Nanobody replacements against an HD domain-containing protein

A phenylalanine sits on a helix of the target, an HD domain-containing protein from Chloroflexota, with nonpolar side chains around it and a glutamate next in the chain. The binder modelled against this surface is a nanobody of 120 residues. All structures and binding outcomes described here come from computation, not from experiment.

Target sequence: MLNETANKQPSDGSEANQNNQTRANASVTLNGYRLVTVDDLKRDPEVTAILQATNATMKQLGYTEHGQRHAGLVGNIAQNVLEHLGYDQRTYQLANIAGYLHDIGNVIHRQNHALSGALMAWEILKRMNMAPQECVLVMNAIGNHEEERGTATNAVSAAVIIADKADVHRSRVQNPRMEDFDIHDRVNYAAKRSFVRVRPEEKIIALELEIDTYYAAVIEYFEIFLSRMTMMRQACEFLGCKYQLIINDTQFA

Starting nanobody: QVKLQQSGGGLVQPGGSLRLSCAASESISGKNLMGWYRQAPGNQRELVATITNWGIAYYADSVKGRFTISRDNAKNTVYLQMNNLEPGDTAVYYCNLLIAVGDDRNERYWGQGTQVTVSS

Folding the sequences together gives this model.
């Protein structure tokens, strides 16, 4: 995917022979480190086991879905936000990685999962030989995504916050019986569509929601996701963008 | 122990105007909504309008275009300007404060209620 920078040098005078190779199906190095991608994480059996156990734990505790679907979606949205805003490829790949790993700390405990997940991500990415500067960026983004204490600290961090707080959808409901729905179940079940739209020329990031008001009133979204709305707005501002909130074709921000 | 003190209200003819005020007993830091619900006799309490501490307002369909919510964070006070009042607006109006306390949980506080009566 990228050129390989070889450490082996021919004899004197052959500084020009570098090339070769790095673009075929091989991993590319960055000063002896691997350019880790989200696909590497998706194929890793440790990461897969952690995400499956994370969702099982959250389901047992009565929380919404926190498995591979949510992880993958958050990674993809975080990447797409930075890509549409014109960030370089490696930066938006790191946002995808950070989004994919952001909730792994929940396998340990819901409390402080951003901090524990950040440390777990450091160990996983180091094992994969990711460059230290990239590991720190991912670790920082994961550690700062929690609603009460997190804030955007860089572009990757901001993108993960935007992506994570946008995931309101009926597919997140894990309770099998509608008669047992609490307000969070009803609001997520009512969300038929959630979409993050980036308009880079206008510097706008919009969250577009379609809410079926048979299951939840629009005000109930405001009430239970007040912290998410605030964090999304602040993360959008960090990226130099205005936050818009559009629910059922009505603009509220 | 936040307390909400309401003022305003009263009797007005159809087409008239009233302004409600609600002051919180202390500064509310963090993410919150302040606004009003109303309850007519025999009905459930229903939302009228609410506004975030950074200015996003939400209105019930029945009052859009006639009512305006605003807030002054320096005074910890929210205001509801009610114009073109109709007999269907007759209710006890309750100030509400909802504070985000993390993990998608909230604390909710209510004012004492004030009567609004629209009668010819």
């Amino acid at each position: 995917m990228l050129n390989e920078t070889a450490n082996k040098q021919p004899s004197d005078g052959s500084e020009a022979n570098q090339n070769n190779q790095t673009r075929a199906n091989a991993s590319v190095t960055l000063n002896g480190y691997r350019l880790v991608t989200v696909d590497d994480l998706k194929r890793d059996p440790e990461v897969t086991a952690i995400l499956q156990a994370t969702n099982a734990t959250m389901k047992q505790l009565g929380y919404t879905e926190h498995g591979q679907r949510h992880a993958g979606l958050v990674g993809n949205i975080a990447q797409n936000v930075l890509e549409h805003l014109g960030y370089d490829q490696r930066t938006y790949q790191l946002a995808n990685i950070a989004g994919y790993l952001h909730d792994i700390g929940n396998v340990i405990h819901r409390q402080n999962h951003a901090l524990s997940g950040a440390l777990m991500a450091w160990e996983i990415l180091k094992r994969m030989n990711m460059a230290p500067q990239e590991c720190v960026l991912v670790m920082n983004a994961i550690g700062n995504h929690e609603e009460e204490r997190g804030t955007a600290t860089n572009a990757v961090s901001a993108a993960v916050i935007i992506a994570d707080k946008a995931d309101v959808h009926r597919s997140r409901v894990q309770n099998p019986r509608m008669e047992d729905f609490d307000i969070h179940d009803r609001v997520n079940y009512a969300a038929k569509r959630s979409f993050v739209r980036v308009r880079p020329e206008e510097k706008i990031i919009a969250l577009e929601l379609e809410i079926d008001t048979y299951y939840a009133a629009v005000i109930e979204y405001f009430e239970i996701f007040l912290s998410r709305m605030t964090m999304m707005r602040q993360a959008c501002e960090f990226l130099g963008c205005k936050y818009q909130l559009i629910i059922n074709d009505t603009q509220f921000a | 122990q936040v307390k909400l003190q309401q003022s305003g209200g009263g009797l007005v003819q159809p087409g008239g105007s009233l302004r409600l005020s609600c002051a919180a007993s202390e500064s509310i830091s963090g993410k919150n909504l302040m606004g009003w619900y109303r309850q007519a006799p025999g009905n459930q309490r229903e939302l009228v309008a609410t506004i975030t501490n950074w200015g996003i307002a939400y209105y019930a369909d029945s009052v859009k275009g006639r009512f305006t919510i605003s807030r002054d964070n320096a005074k910890n006070t929210v205001y509801l300007q009610m114009n073109n009042l109709e007999p269907g607006d007759t209710a006890v109006y309750y100030c509400n404060l909802l504070i985000a306390v993390g993990d998608d949980r909230n604390e909710r506080y209510w004012g004492q209620g004030t009567q609004v009566t629209v009668s010819s």

Numbering runs sequentially along each chain rather than by an antibody scheme. The phenylalanine is the target's Phe222, which forms a nonpolar surface with Val218, Ile219, Leu226 and the strand residue Phe252. The glutamate beside it is Glu223. The nanobody meets this region with its three binding loops, CDR1, CDR2 and CDR3, and two framework residues. Every replacement is made in the nanobody, and each trial builds on the running best, initially the starting design.

Trial 1. Three replacements come together: Trp54Tyr in CDR2, and Asn106Phe and Arg108Asn in CDR3. Trp54 lies against the target's Leu226, Met229, Thr230 and Arg233, Asn106 hydrogen bonds to the backbone of Glu223, and Arg108 forms a salt bridge with that glutamate. With all three in place, the target is predicted to be engaged far worse than by the running best. No reliable binding pose emerges. A large ring shrinks and two polar interactions are put at risk, but this trial cannot apportion the blame. The starting design stays.

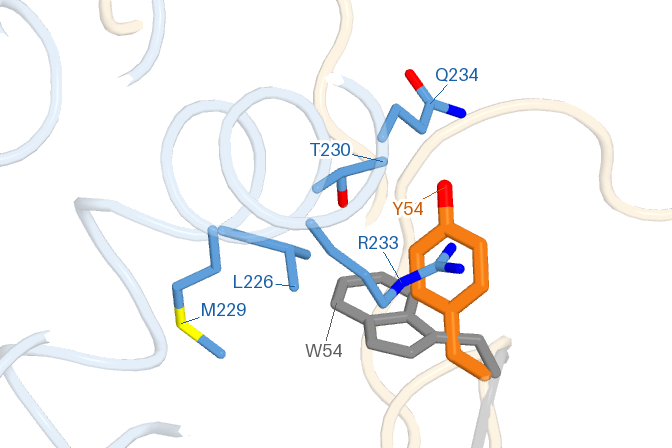
Trp54Tyr in an overlay near target Leu226, Met229, Thr230 and Arg233, with the old side chain gray, the new one orange and the target's residues blue. Dashes in these pictures mark polar contacts in a single prediction; the text counts only contacts that most of the models share.

Trial 2. Leu98Ile alters a CDR3 residue that rests against the target's Glu223. The sequence containing it is predicted to bind much more loosely, and is set aside. The model cannot place this variant with confidence. Isoleucine has the same atoms as leucine but branches closer to the backbone, so the position may be sensitive to shape, although the contacts alone do not explain so large a loss.

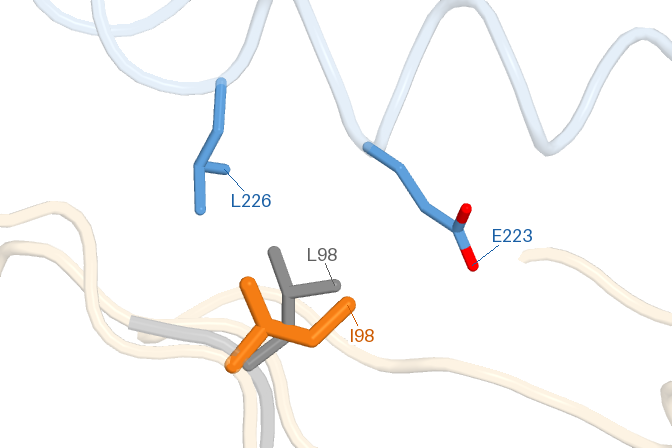
Leu98Ile in an overlay beside target Glu223 and Leu226.

Trial 3. Ala100Asp puts a carboxylate in CDR3, where alanine only grazes the target's Leu226 and Ser227. In this variant, the computed bond with the target is stronger than in the running best. Asp100 hydrogen bonds to Ser227, which plausibly helps outweigh several apparent costs. It lies near the like charge of the target's Glu148, binder Trp54 loses touch with Thr230, and binder Asp103 loses its salt bridge to the target's Arg110. Ala100Asp is carried forward.

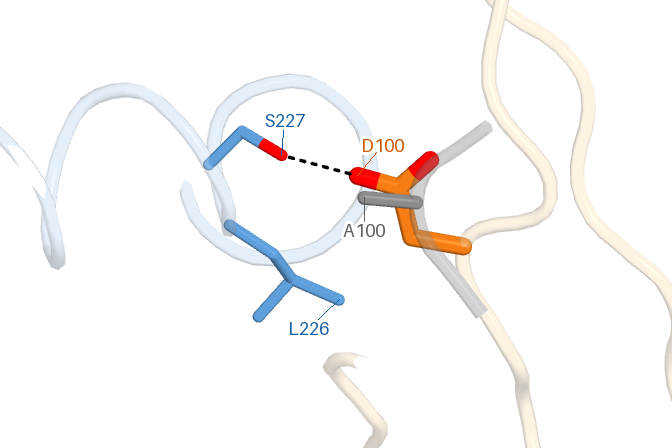
Ala100Asp with target Leu226 and Ser227.

Trial 4. Tyr58Leu changes the CDR2 residue covering the target's Val218, Ile219, Phe222 and Phe252. Should it be adopted, the target is expected to be held more tightly. Leucine reaches the same four residues, while binder Lys31 slips off the target's Ser227. Since the partners at position 58 are unchanged, the gain probably lies in the quality of the fit: a compact, wholly nonpolar side chain may suit this greasy patch better than a ring bearing a hydroxyl. Tyr58Leu joins the running best.

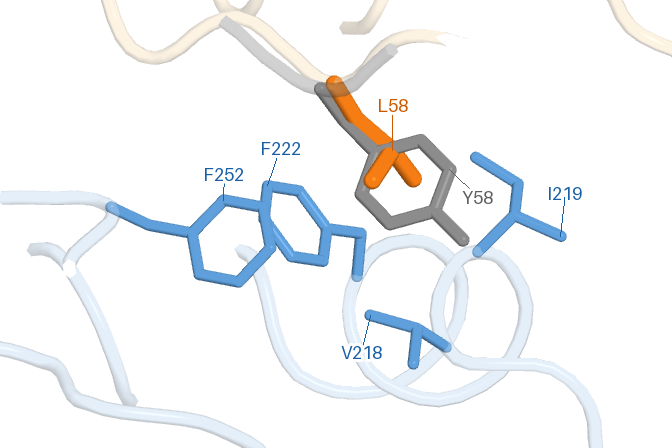
Tyr58Leu with target Val218, Ile219, Phe222 and Phe252.

Trial 5. Ile56Met in CDR2 is combined with two reversions, Leu58Tyr and Asp100Ala. Ile56 touches the target's Phe222, Phe252 and Ala253, Leu58 covers its nonpolar patch, and Asp100 contacts Leu226 and bonds to Ser227. Once these are in the sequence, predicted affinity is about the same. Met56 keeps the partners of isoleucine and adds Met229 and Leu245, Tyr58 covers the same patch, and Ala100 touches Ser227 without the hydrogen bond. Elsewhere, binder Lys31 regains Ser227, but it and Trp54 lose Leu226, and Leu33 loses Phe222. Methionine's longer reach may offset the reversions, though it is never tested alone. The running best is unchanged.

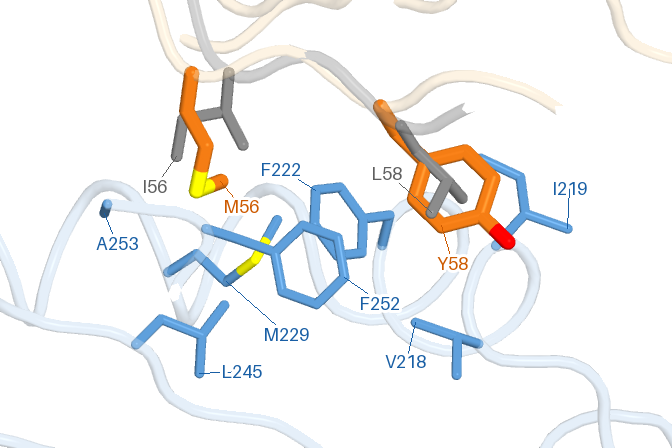
Ile56Met and Leu58Tyr with target Val218, Ile219, Phe222, Met229, Leu245, Phe252 and Ala253.

Trial 6. Thr52Asp introduces a charge at a CDR2 position that lightly brushes the target's Phe222 and Leu226. With it in place, the modelled engagement is far worse than for the running best. Asp52 finds no lasting partner, and nearby Trp54 comes away from the target's Leu226 and Met229. Binder Asp100 gains a hydrogen bond to the backbone of Ser227, but that is not enough. A carboxylate is costly to strip of water, and beside nonpolar residues it probably unsettles the loop's packing. Thr52 stays.

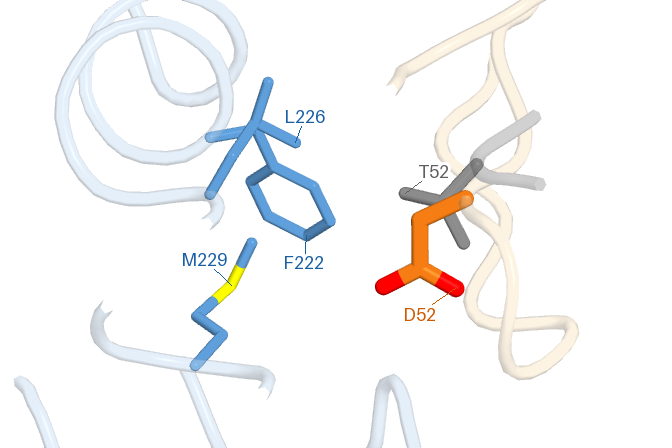
Thr52Asp with target Phe222, Leu226 and Met229.

Trial 7. Leu33Gly, Ile56Thr and Leu98Met change one residue in each loop. Leu33 sits against the target's Phe222, Glu223 and Leu226, Ile56 against Phe222, Phe252 and Ala253, and Leu98 against Glu223. The sequence containing them is predicted to bind far more loosely, and the nanobody adopts another pose. Gly33 scarcely reaches the target's Ile183, and Met98 meets Asp182 and Ile183. Thr56 touches Ala216 and hydrogen bonds to Glu220 and, through backbone, to Arg186. Losing nonpolar bulk around Phe222 may release the original pose, but no single replacement can be blamed from this trial. None is kept.

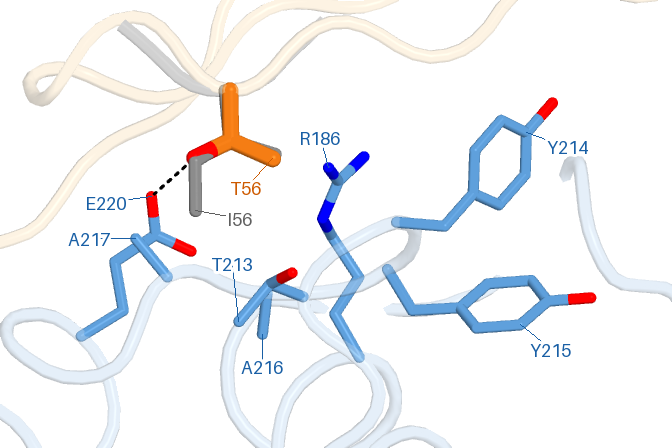
Ile56Thr in an overlay with target Arg186, Ala216 and Glu220.

Trial 8. Leu33Glu places an acid at the CDR1 position touching the target's Phe222, Glu223 and Leu226. In this variant, the predicted bond is much weaker than in the running best, and no dependable pose is found. In the original arrangement, glutamate would face two nonpolar residues and a like charge, which is a likely reason. Leu33 is retained.

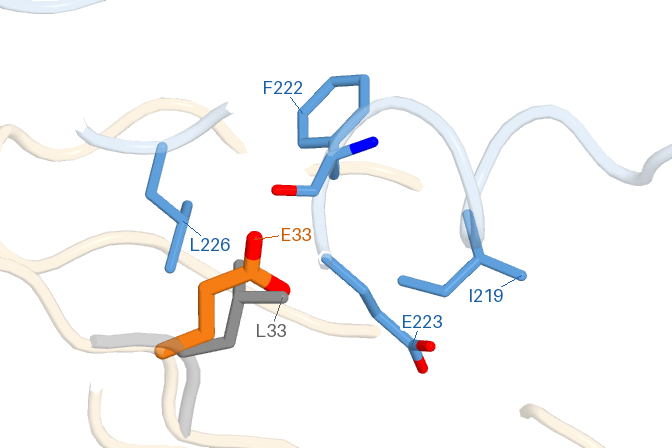
Leu33Glu in an overlay with target Ile219, Phe222, Glu223 and Leu226.

Trial 9. Trp54Tyr is now made alone, at a point where the tryptophan lies on the target's Leu226 and Met229. Should it be adopted, the target is expected to be held far more weakly. Tyr54 keeps no consistent contact with the target. Both side chains are aromatic, but the broad double ring of tryptophan seems to supply coverage that tyrosine cannot. Trp54 stays.

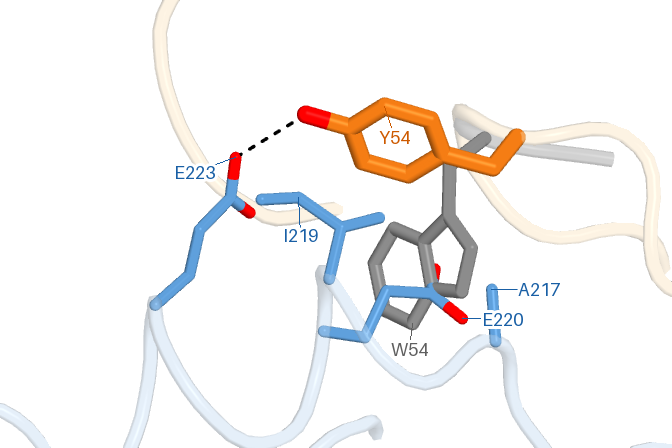
Trp54Tyr in an overlay with target Ala217, Ile219, Glu220 and Glu223.

Trial 10. Arg108Asn is also tested by itself, at the CDR3 residue that forms a salt bridge with the target's Glu223. Once it is in the sequence, computed affinity is far lower, and the pose becomes uncertain. Asparagine is shorter and neutral, so it probably leaves the glutamate without a countercharge at the interface. Arg108 stays. Two of the replacements in trial 1 have now each produced a large predicted loss alone, so that trial says little about Asn106Phe.

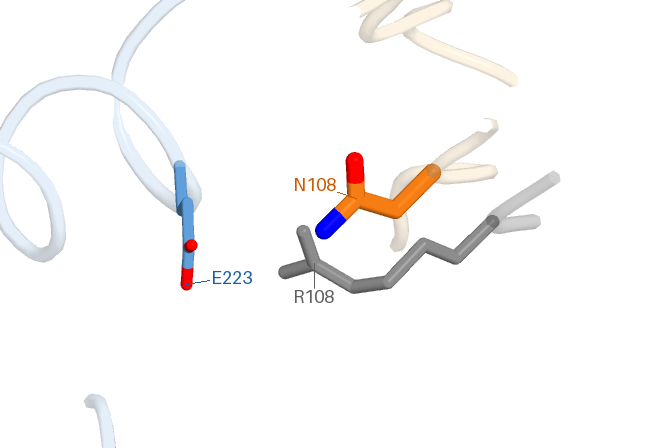
Arg108Asn with target Glu223.

Trial 11. Leu33Gly, taken alone, removes the side chain that meets the target's Phe222, Glu223 and Leu226. With it in place, the target is predicted to be engaged far worse than by the running best. The model settles on no trustworthy pose. Glycine brings no charge, so the loss suggests that leucine's bulk matters in itself, perhaps along with its restraint on the backbone. The replacement is dropped.

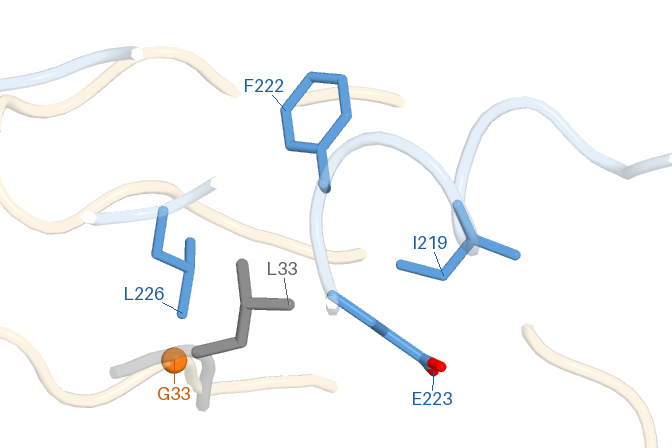
Leu33Gly in an overlay with target Ile219, Phe222, Glu223 and Leu226.

Trial 12. Leu58His puts an imidazole ring where leucine covers the target's Val218, Ile219, Phe222 and Phe252. The sequence containing it is predicted to bind much more loosely, with no convincing pose. Tyrosine is accommodated here, so a ring as such is unlikely to be the problem. More probably, histidine's ring nitrogens need polar partners that this patch lacks. Leu58 stays.

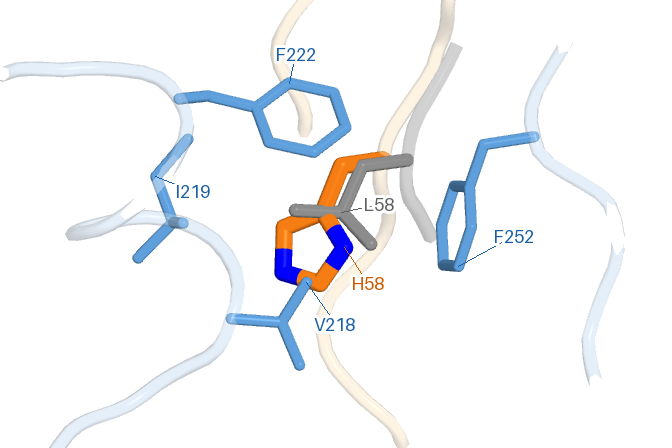
Leu58His with target Val218, Ile219, Phe222 and Phe252.

Trial 13. Asp100Ser shortens and neutralizes the CDR3 residue that touches the target's Leu226 and hydrogen bonds to Ser227. In this variant, the modelled bond with the target is weaker than in the running best. Ser100 still bonds to Ser227 but no longer rests on Leu226, while binder Lys31 regains contact with Ser227. A hydrogen bond alone therefore seems not to account for aspartate's advantage, and its greater size or its charge may contribute. Asp100 is retained.

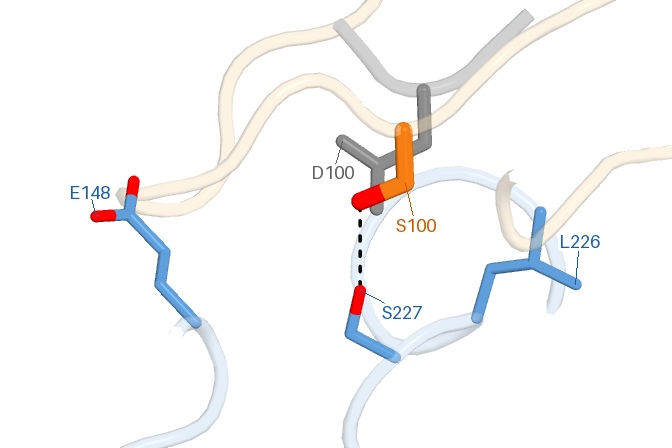
Asp100Ser with target Glu148, Leu226 and Ser227.

Trial 14. Leu33Asn offers a polar side chain of roughly leucine's size to the target's Phe222, Glu223 and Leu226. Should it be adopted, the target is expected to be held much more weakly. The nanobody shifts to another pose, where Asn33 only skims the target's Ile183 and Arg186. Taken with glutamate and glycine, this suggests that position 33 needs both bulk and nonpolar character. Leu33 stays.

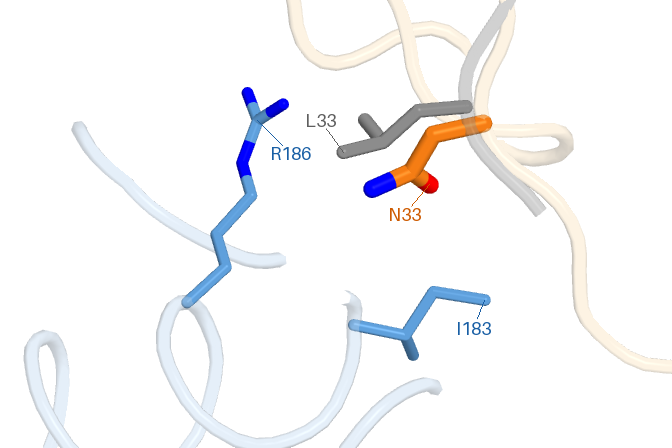
Leu33Asn in an overlay with target Ile183 and Arg186.

Trial 15. Lys31Leu in CDR1 is combined with Asp103Glu and Asn106Arg in CDR3. Lys31 lies against the target's Leu226 and Thr230, Asp103 has no stable partner, and Asn106 hydrogen bonds to the backbone of Glu223. Once all three are in the sequence, predicted affinity is higher. Leu31 touches Leu226, Ser227 and Thr230, Glu103 makes a backbone hydrogen bond with Glu148, and Arg106 rests against Ile224. Binder Asp104 also gains a hydrogen bond to the target's His184. Better nonpolar coverage of the helix and a better seated CDR3 are both plausible causes, and the trial does not separate them. All three are carried forward.

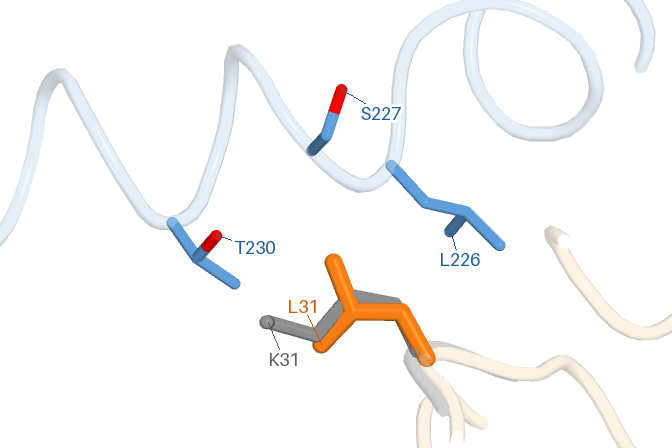
Lys31Leu with target Leu226, Ser227 and Thr230.

Trial 16. Arg106Tyr exchanges the CDR3 side chain resting on the target's Ile224 for an aromatic one. With it in place, the computed engagement is worse than for the running best. Tyr106 keeps that contact and adds a hydrogen bond to the backbone of Ile224, so the contacts do not explain the decline. Arginine's flexibility or positive charge may suit a region close to the target's Glu223. Arg106 stays.

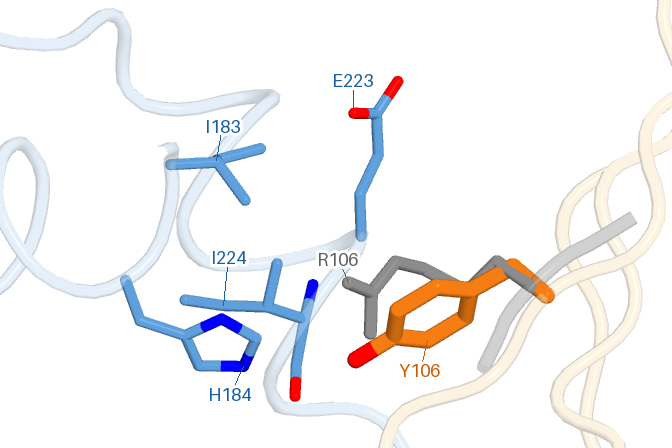
Arg106Tyr with target Ile183, His184, Glu223 and Ile224.

The best design overall comes from trial 15 and carries Lys31Leu, Tyr58Leu, Ala100Asp, Asp103Glu and Asn106Arg. It is predicted to bind far better than the starting nanobody, and its interface is modelled with confidence.

Final nanobody: QVKLQQSGGGLVQPGGSLRLSCAASESISGLNLMGWYRQAPGNQRELVATITNWGIALYADSVKGRFTISRDNAKNTVYLQMNNLEPGDTAVYYCNLLIDVGEDRRERYWGQGTQVTVSS

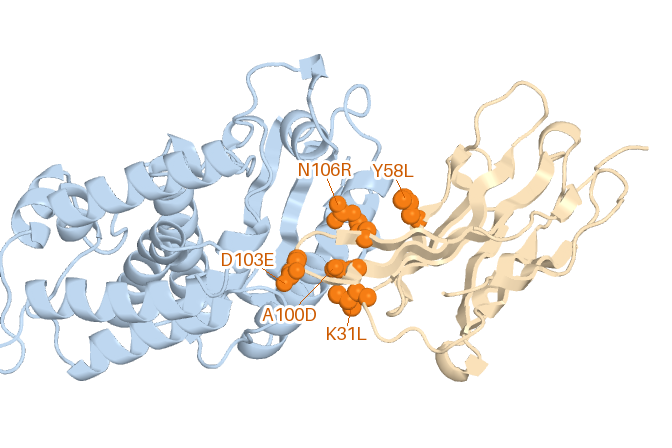
The whole final complex, with the target pale blue, the binder pale orange and the side chains that differ from the start as orange spheres.

The predictions favor a binder that covers the nonpolar surface around the target's Phe222 with well-fitted nonpolar side chains. Binder Leu33 meets Phe222 and Leu226, Trp54 spans Leu226, Met229 and Thr230, and Leu58 covers Val218, Ile219, Phe222 and Phe252. Ile56 reaches Phe252 and Ala253, and methionine may also serve there. The target's Glu223 appears to need a positive partner, supplied by binder Arg108, with Tyr37 donating a hydrogen bond and Leu98 alongside.

At the edges, the predictions favor aspartate at binder position 100 over alanine or serine, even though its closeness to the target's Glu148 is its only notable interaction in the final model. Leu31, Glu103 and Arg106 are favored as a group, with arginine preferred to tyrosine at 106. They disfavor glycine or a polar side chain at 33, an acid at 52, histidine at 58 and loss of the charge at 108. Even conservative replacements call for caution, since tyrosine at 54 and isoleucine at 98 each bring a large predicted loss.